Student: The target is a bacterial WGR domain-containing protein, possibly just one domain of it: MEENDEERRALIHKFYQIYRPLQKRRSLRYHMHFDVYGNNLIEIWEYEGEKKGRCICKAKEETEIACYQRAIELLESYSGKETVRHEKRAG

The starting nanobody, numbered sequentially along its chain, is: QVQLQESGGGLVQPGGSLRLSCAASGSDISKSIVGWYRQAPGKQREPVAISGTRGRTTYAEPVKGRFTISRDNAQNKVYLQMNSLKPEDTAVYYCWLLHISTLADSWGQGTQVTVSS

In silico complex, binder last:
């Protein structure tokens, strides 16, 4: 039980390390909630001011640990694609 | 000092299989979340598979059903069984470890996997 809590905190820490810089650069907002079946759901949306835009991450898993593991995968994939596509690399 | 050393990469035909191994030293992986990441040429590194300390696994969507992460805490090793390999799986594969108490990550040097069509 304590190992599950410690592991959950470690995954949240890793997720936040990826998310925080992107949030500042891309105006992202993060939501953690449950669906009607009790699954954990993490959603990350791009915003333009207060206007909700594209969903860049939707992770749905039976446990919070699995949900953060999935969210890390999705967020790192987003970060790589957006960096390559969005910014010029001419230095 | 945590050290991670991957092995088992190589050249394989589409549809083939490989098993990657990662030997850890300087840290007890039983207290770590472990995983495999990959980096294809010209792309950012991406997670492939993650195993929690109690063995719960998650997989990137392109590899679900084809790849299996496992760990051997007694030998301090992590594995990735890769089946039904495709050319898009071509990448350098990195072993990754996140210690749940110190929150420090560690990375291996990588092993090349090439799937030729």
């Amino acid at each position: 039980m304590e190992e599950n809590d410690e592991e959950r905190r470690a995954l949240i820490h890793k997720f936040y390390q990826i998310y925080r810089p992107l949030q500042k650069r891309r105006s992202l907002r993060y939501h953690m909630h449950f669906d009607v079946y009790g699954n954990n759901l993490i959603e990350i949306w791009e915003y333009e001011g207060e206007k909700k835009g594209r969903c860049i991450c939707k992770a749905k898993e039976e446990t919070e640990i699995a949900c953060y593991q999935r969210a890390i995968e999705l967020l790192e994939s987003y970060s790589g694609k957006e960096t390559v596509r969005h910014e010029k690399r001419a230095g | 000092q945590v050290q991670l050393q991957e092995s088992g990469g190589g050249l394989v035909q589409p549809g083939g299989s490989l098993r990657l191994s990662c030997a850890a030293s300087g840290s007890d992986i039983s207290k770590s979340i472990v995983g495999w990441y990959r980096q294809a040429p010209g792309k950012q590194r991406e997670p492939v598979a993650i195993s929690g300390t109690r063995g719960r696994t998650t997989y990137a969507e392109p590899v679900k059903g084809r790849f299996t992460i496992s760990r051997d805490n007694a030998q301090n090793k992590v594995y990735l069984q890769m089946n039904s390999l495709k050319p898009e799986d071509t990448a350098v594969y990195y072993c990754w470890l996140l210690h749940i108490s110190t929150l420090a990550d560690s990375w291996g040097q990588g092993t090349q996997v090439t799937v030729s069509s």

Tutor: Every structure and binding outcome here is predicted, and none is measured.

Student: Does the first trial, I33W + S101G, hurt binding?

Tutor: Yes, predicted binding suffers. The binder gains a bulky ring in CDR1 and loses a hydroxyl in CDR3. Neither version docks convincingly, so no contact explains the loss.

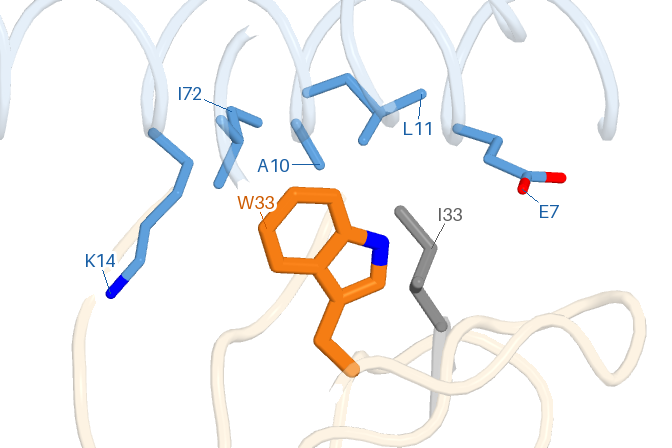
I33W near target E7, L11 and K14, with the old side chain gray, the new one orange and target residues blue. The close-ups each come from a single predicted structure, whose polar contacts are dashed; the discussion ignores those that don't recur across predictions.

Student: Which way does affinity move with I33F + L103V?

Tutor: Downward, as modelled, with the pose still uncertain. Both aromatics at binder position 33 fare poorly, but neither comes alone.

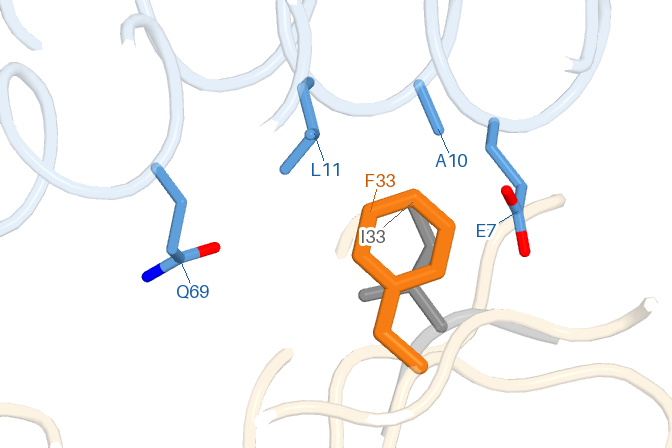
I33F near target E7, A10, L11 and Q69.

Student: Is the binder worse with L103V by itself?

Tutor: Yes, it is predicted to bind worse. Valine shortens this CDR3 side chain, so reach may matter, though there is no reliable pose to check.

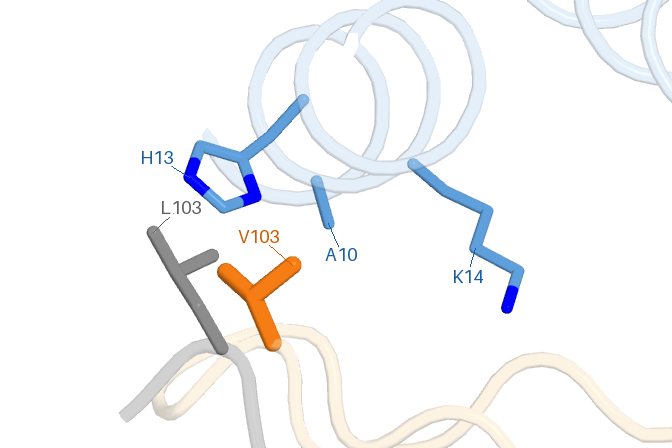
L103V near target A10, H13 and K14.

Student: Suppose K31N + R54K were introduced. What would happen?

Tutor: Little predicted change. CDR1 loses a positive charge, CDR2 keeps one, and docking stays unresolved. The starting design remains the parent.

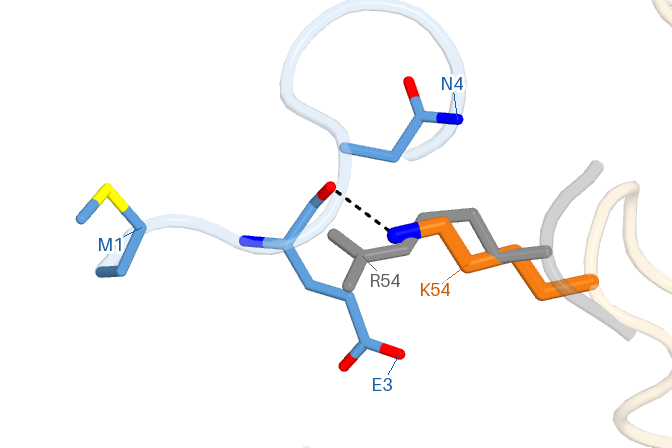
R54K near target M1, E3 and N4.

Student: Is binding diminished in the T58Y variant?

Tutor: Yes, in the prediction. A large aromatic replaces a small polar CDR2 residue, with no dependable pose to show why that costs.

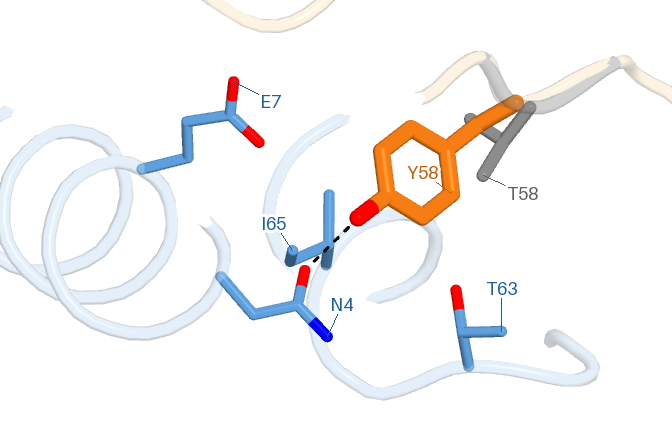
T58Y near target N4, E7, T63 and I65, with the old binder laid onto the new pose.

Student: Weaker or stronger with T53A + R54P?

Tutor: Weaker, as computed. Alanine trims CDR2, while proline removes a charge and restricts the backbone. Their contacts remain unknown.

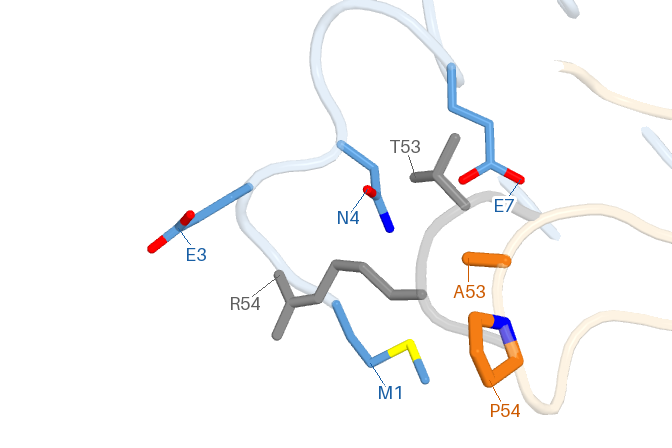
T53A + R54P near target M1, E3, N4 and E7.

Student: Before I order S101D, does it hurt binding?

Tutor: Yes, it is expected to. The added negative charge in CDR3 might be unwelcome near the target's glutamates, but the placement is uncertain.

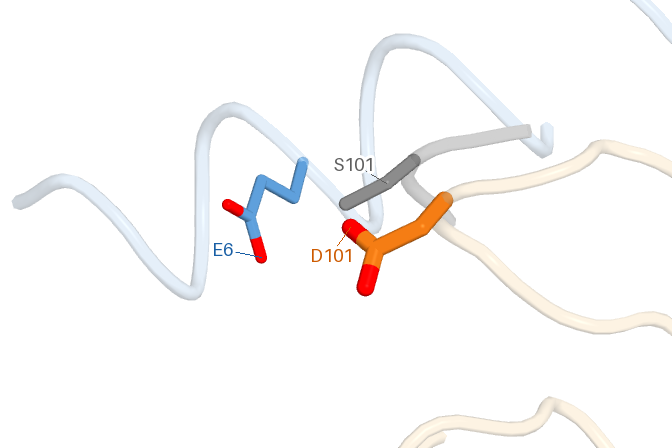
S101D near target E6.

Student: Where does affinity go with I50F + T58P?

Tutor: Predicted affinity falls. CDR2 gains an aromatic ring and loses a hydroxyl and a backbone NH, again without a settled pose.

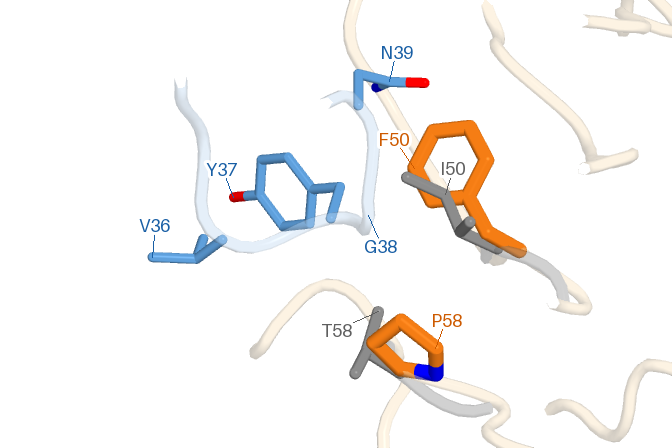
I50F + T58P near target V36, Y37, G38 and N39, with the old binder laid onto the new pose.

Student: Is I50V + T58K worse than the parent?

Tutor: Yes, it is modelled as worse, and docking is still unclear. Tyrosine, proline and lysine at binder position 58 all appear in weaker designs, suggesting threonine suits it, though only tyrosine is tested alone.

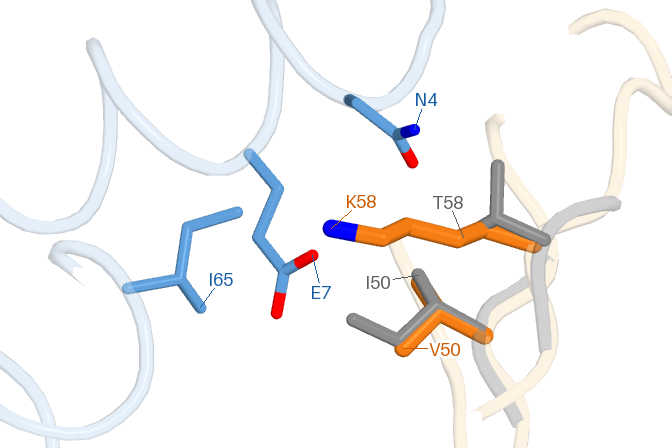
I50V + T58K near target N4, E7 and I65, with the old binder laid onto the new pose.

Student: What would G52R + W96H do?

Tutor: Predicted binding weakens. CDR2 trades a flexible glycine for a long cation, and the base of CDR3 loses hydrophobic bulk. No trustworthy contacts tell the two effects apart.

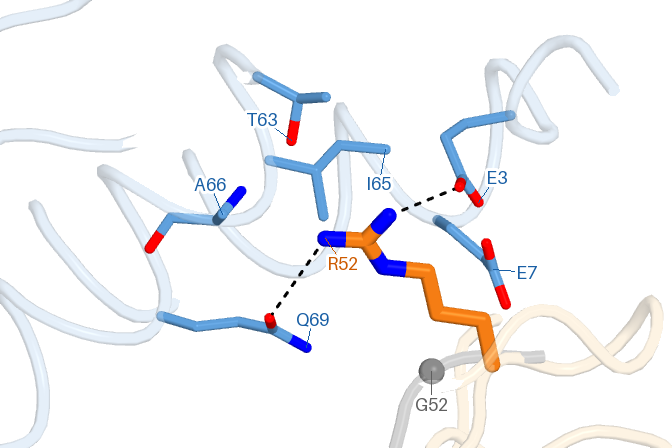
G52R near target E3, E7, T63, I65, A66 and Q69.

Student: Is binding diminished with T53V + R56Q?

Tutor: No, the prediction is enhanced, and a credible pose appears. In CDR2, V53 rests against target E3 and E7, and its backbone hydrogen-bonds to E7, while Q56 makes no lasting contact. Swapping threonine's hydroxyl for a methyl may suit the nonpolar stems of those glutamates, but the mutations arrive together. This becomes the parent.

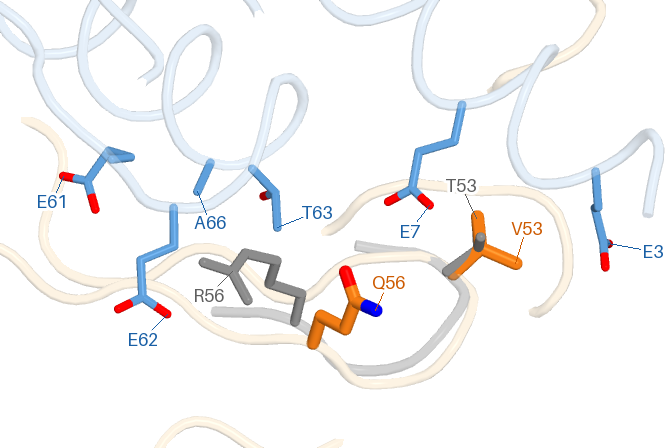
T53V + R56Q near target E3, E7, T63 and A66.

Student: Weaker or stronger with L98Y?

Tutor: Stronger, as modelled. In CDR3, leucine packs only against target A10. Tyrosine keeps that contact, reaches target K14 and hydrogen-bonds to the A10 backbone. The ring's reach and its polar tip plausibly explain the gain. Binder R54 also comes to lie against target N4. We carry Y98 forward.

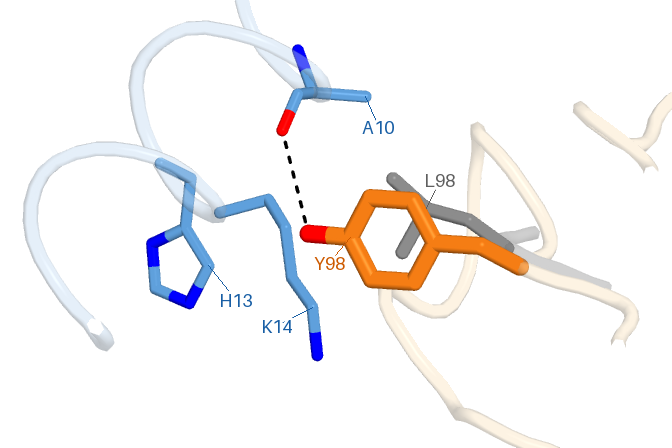
L98Y near target A10, H13 and K14.

Student: Does Q56R, restoring the arginine, hurt binding?

Tutor: No, it is predicted to help. In this parent, Q56 already lies against target A66 with a backbone hydrogen bond to Q69, and arginine does the same. Elsewhere, binder T58 gains packing against target E73, while binder A60 loses its backbone bond to it. The contacts give no clear reason, though positive charge may suit the acidic surroundings. This is the new parent.

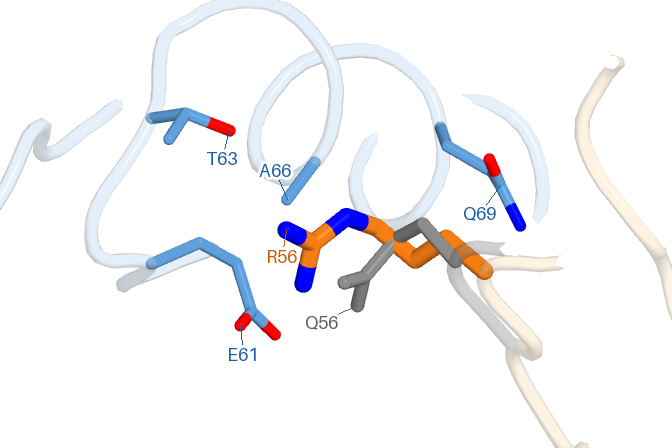
Q56R near target E61, T63, A66 and Q69.

Student: Which way does affinity move with S51D + R54Q?

Tutor: Upward, in the prediction. Both sit in CDR2. Serine and aspartate alike only graze target Q69. R54 hydrogen-bonds to target N4, whereas Q54 just brushes E3, N4 and E7. Those contacts don't explain the gain, and neither mutation can take the credit alone. Both are kept.

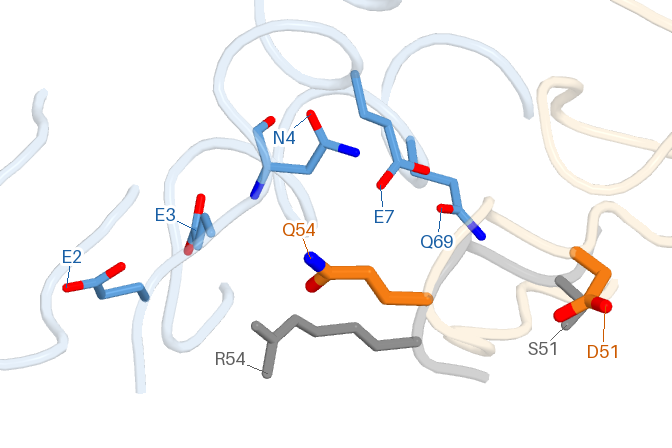
S51D + R54Q near target E3, N4, E7 and Q69.

Student: Is T57S + I100F worse than the parent?

Tutor: Yes, it is predicted to bind far worse. Binder position 57 hardly meets target Q69 either way, and F100 in CDR3 covers target E6, E7 and A10 as isoleucine does. The losses lie elsewhere: binder I33 leaves target E7, and binder T58 loses its hydrogen bond to Q69 and its packing on E73. Perhaps the larger ring shifts the binder, though T57S may contribute.

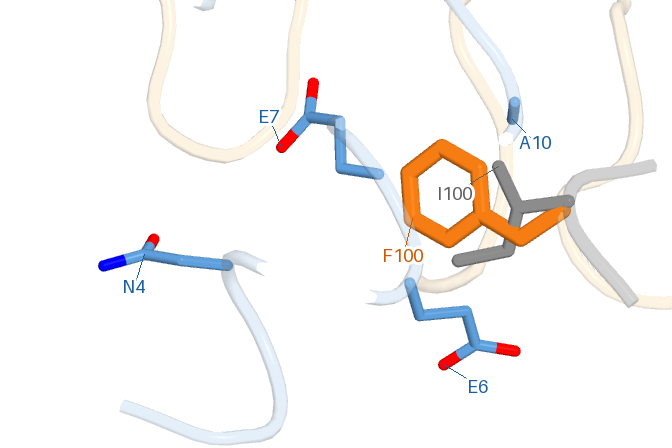
I100F near target N4, E6, E7 and A10.

Student: Suppose we introduce Y59E. What happens?

Tutor: Binding is expected to weaken, so the parent stays. Both versions of this CDR2 residue hydrogen-bond to target R70 through their backbone, so the contacts leave the drop unexplained. The tyrosine ring may support the binder's own structure.

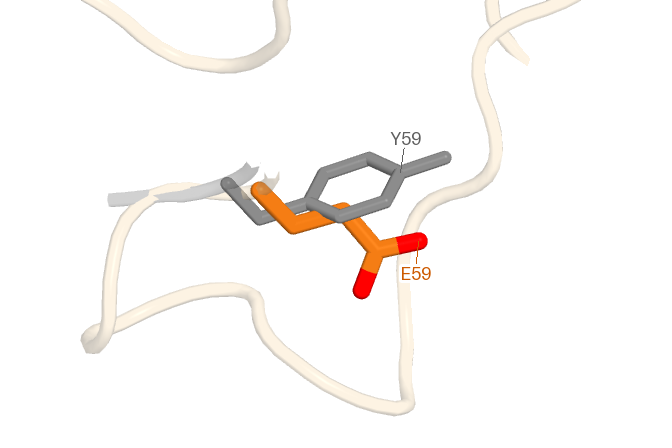
Y59E, with no target residue close enough to be drawn.

Student: Is binding diminished with V53T + R56T?

Tutor: Yes, predicted binding falls sharply, and no reliable pose survives. In the parent, V53 packs against target E7, R56 lies against A66 and Q69, and each makes a backbone hydrogen bond. Every design with T53 lacks a settled pose, which hints that valine matters, but shortening R56 could also be responsible.

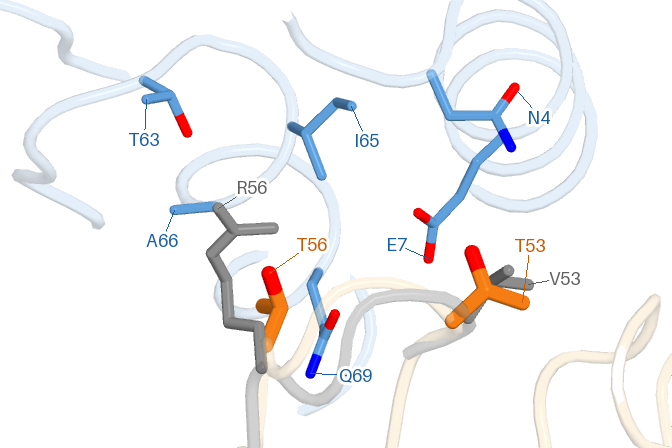
V53T + R56T near target E7, A66 and Q69, with the variant laid onto the parent's pose.

Student: Which design is best overall?

Tutor: The one carrying S51D + T53V + R54Q + L98Y. It has a confident interface and is predicted to bind far better than the start: QVQLQESGGGLVQPGGSLRLSCAASGSDISKSIVGWYRQAPGKQREPVAIDGVQGRTTYAEPVKGRFTISRDNAQNKVYLQMNSLKPEDTAVYYCWLYHISTLADSWGQGTQVTVSS

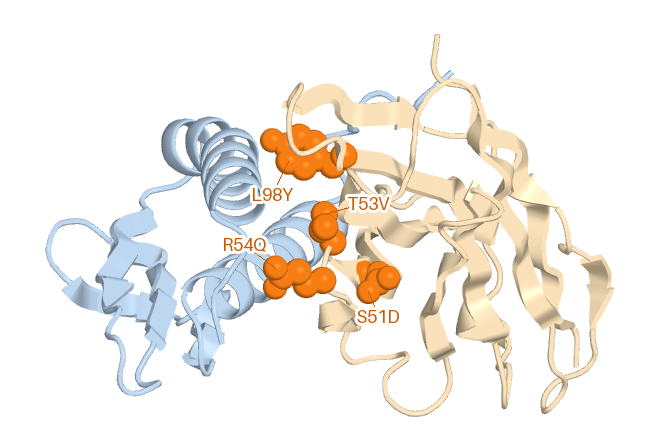
The final complex, with the target pale blue, the binder pale orange and the side chains that differ from the start as orange spheres.

Student: What does this target want from a binder?

Tutor: The predictions favor covering two helical stretches. Along target E6 to K14, they favor aliphatic side chains at binder I33, V53, I100 and L103. Polar groups complete the fit: binder Y98 hydrogen-bonds to target H13 and the A10 backbone, binder S101 hydrogen-bonds to target E6, and binder D105 forms a salt bridge with target K14.

Along target A66 to G80, Q69 is the hub, bonding to the backbones of binder I50 and R56 and to the small, polar T58. Arginine is favored over glutamine at 56, and tyrosine over glutamate at 59. Binder framework residues Y37, Q44 and P47 pack against the far end, although binder K64 sits near the like-charged target R70.

The predictions disfavor shortening binder L103, putting an acid at 101 or 59, and enlarging T58. With less certainty, because the mutations come in pairs, they also argue against aromatics at 33, 50 or 100 and threonines at 53 and 56.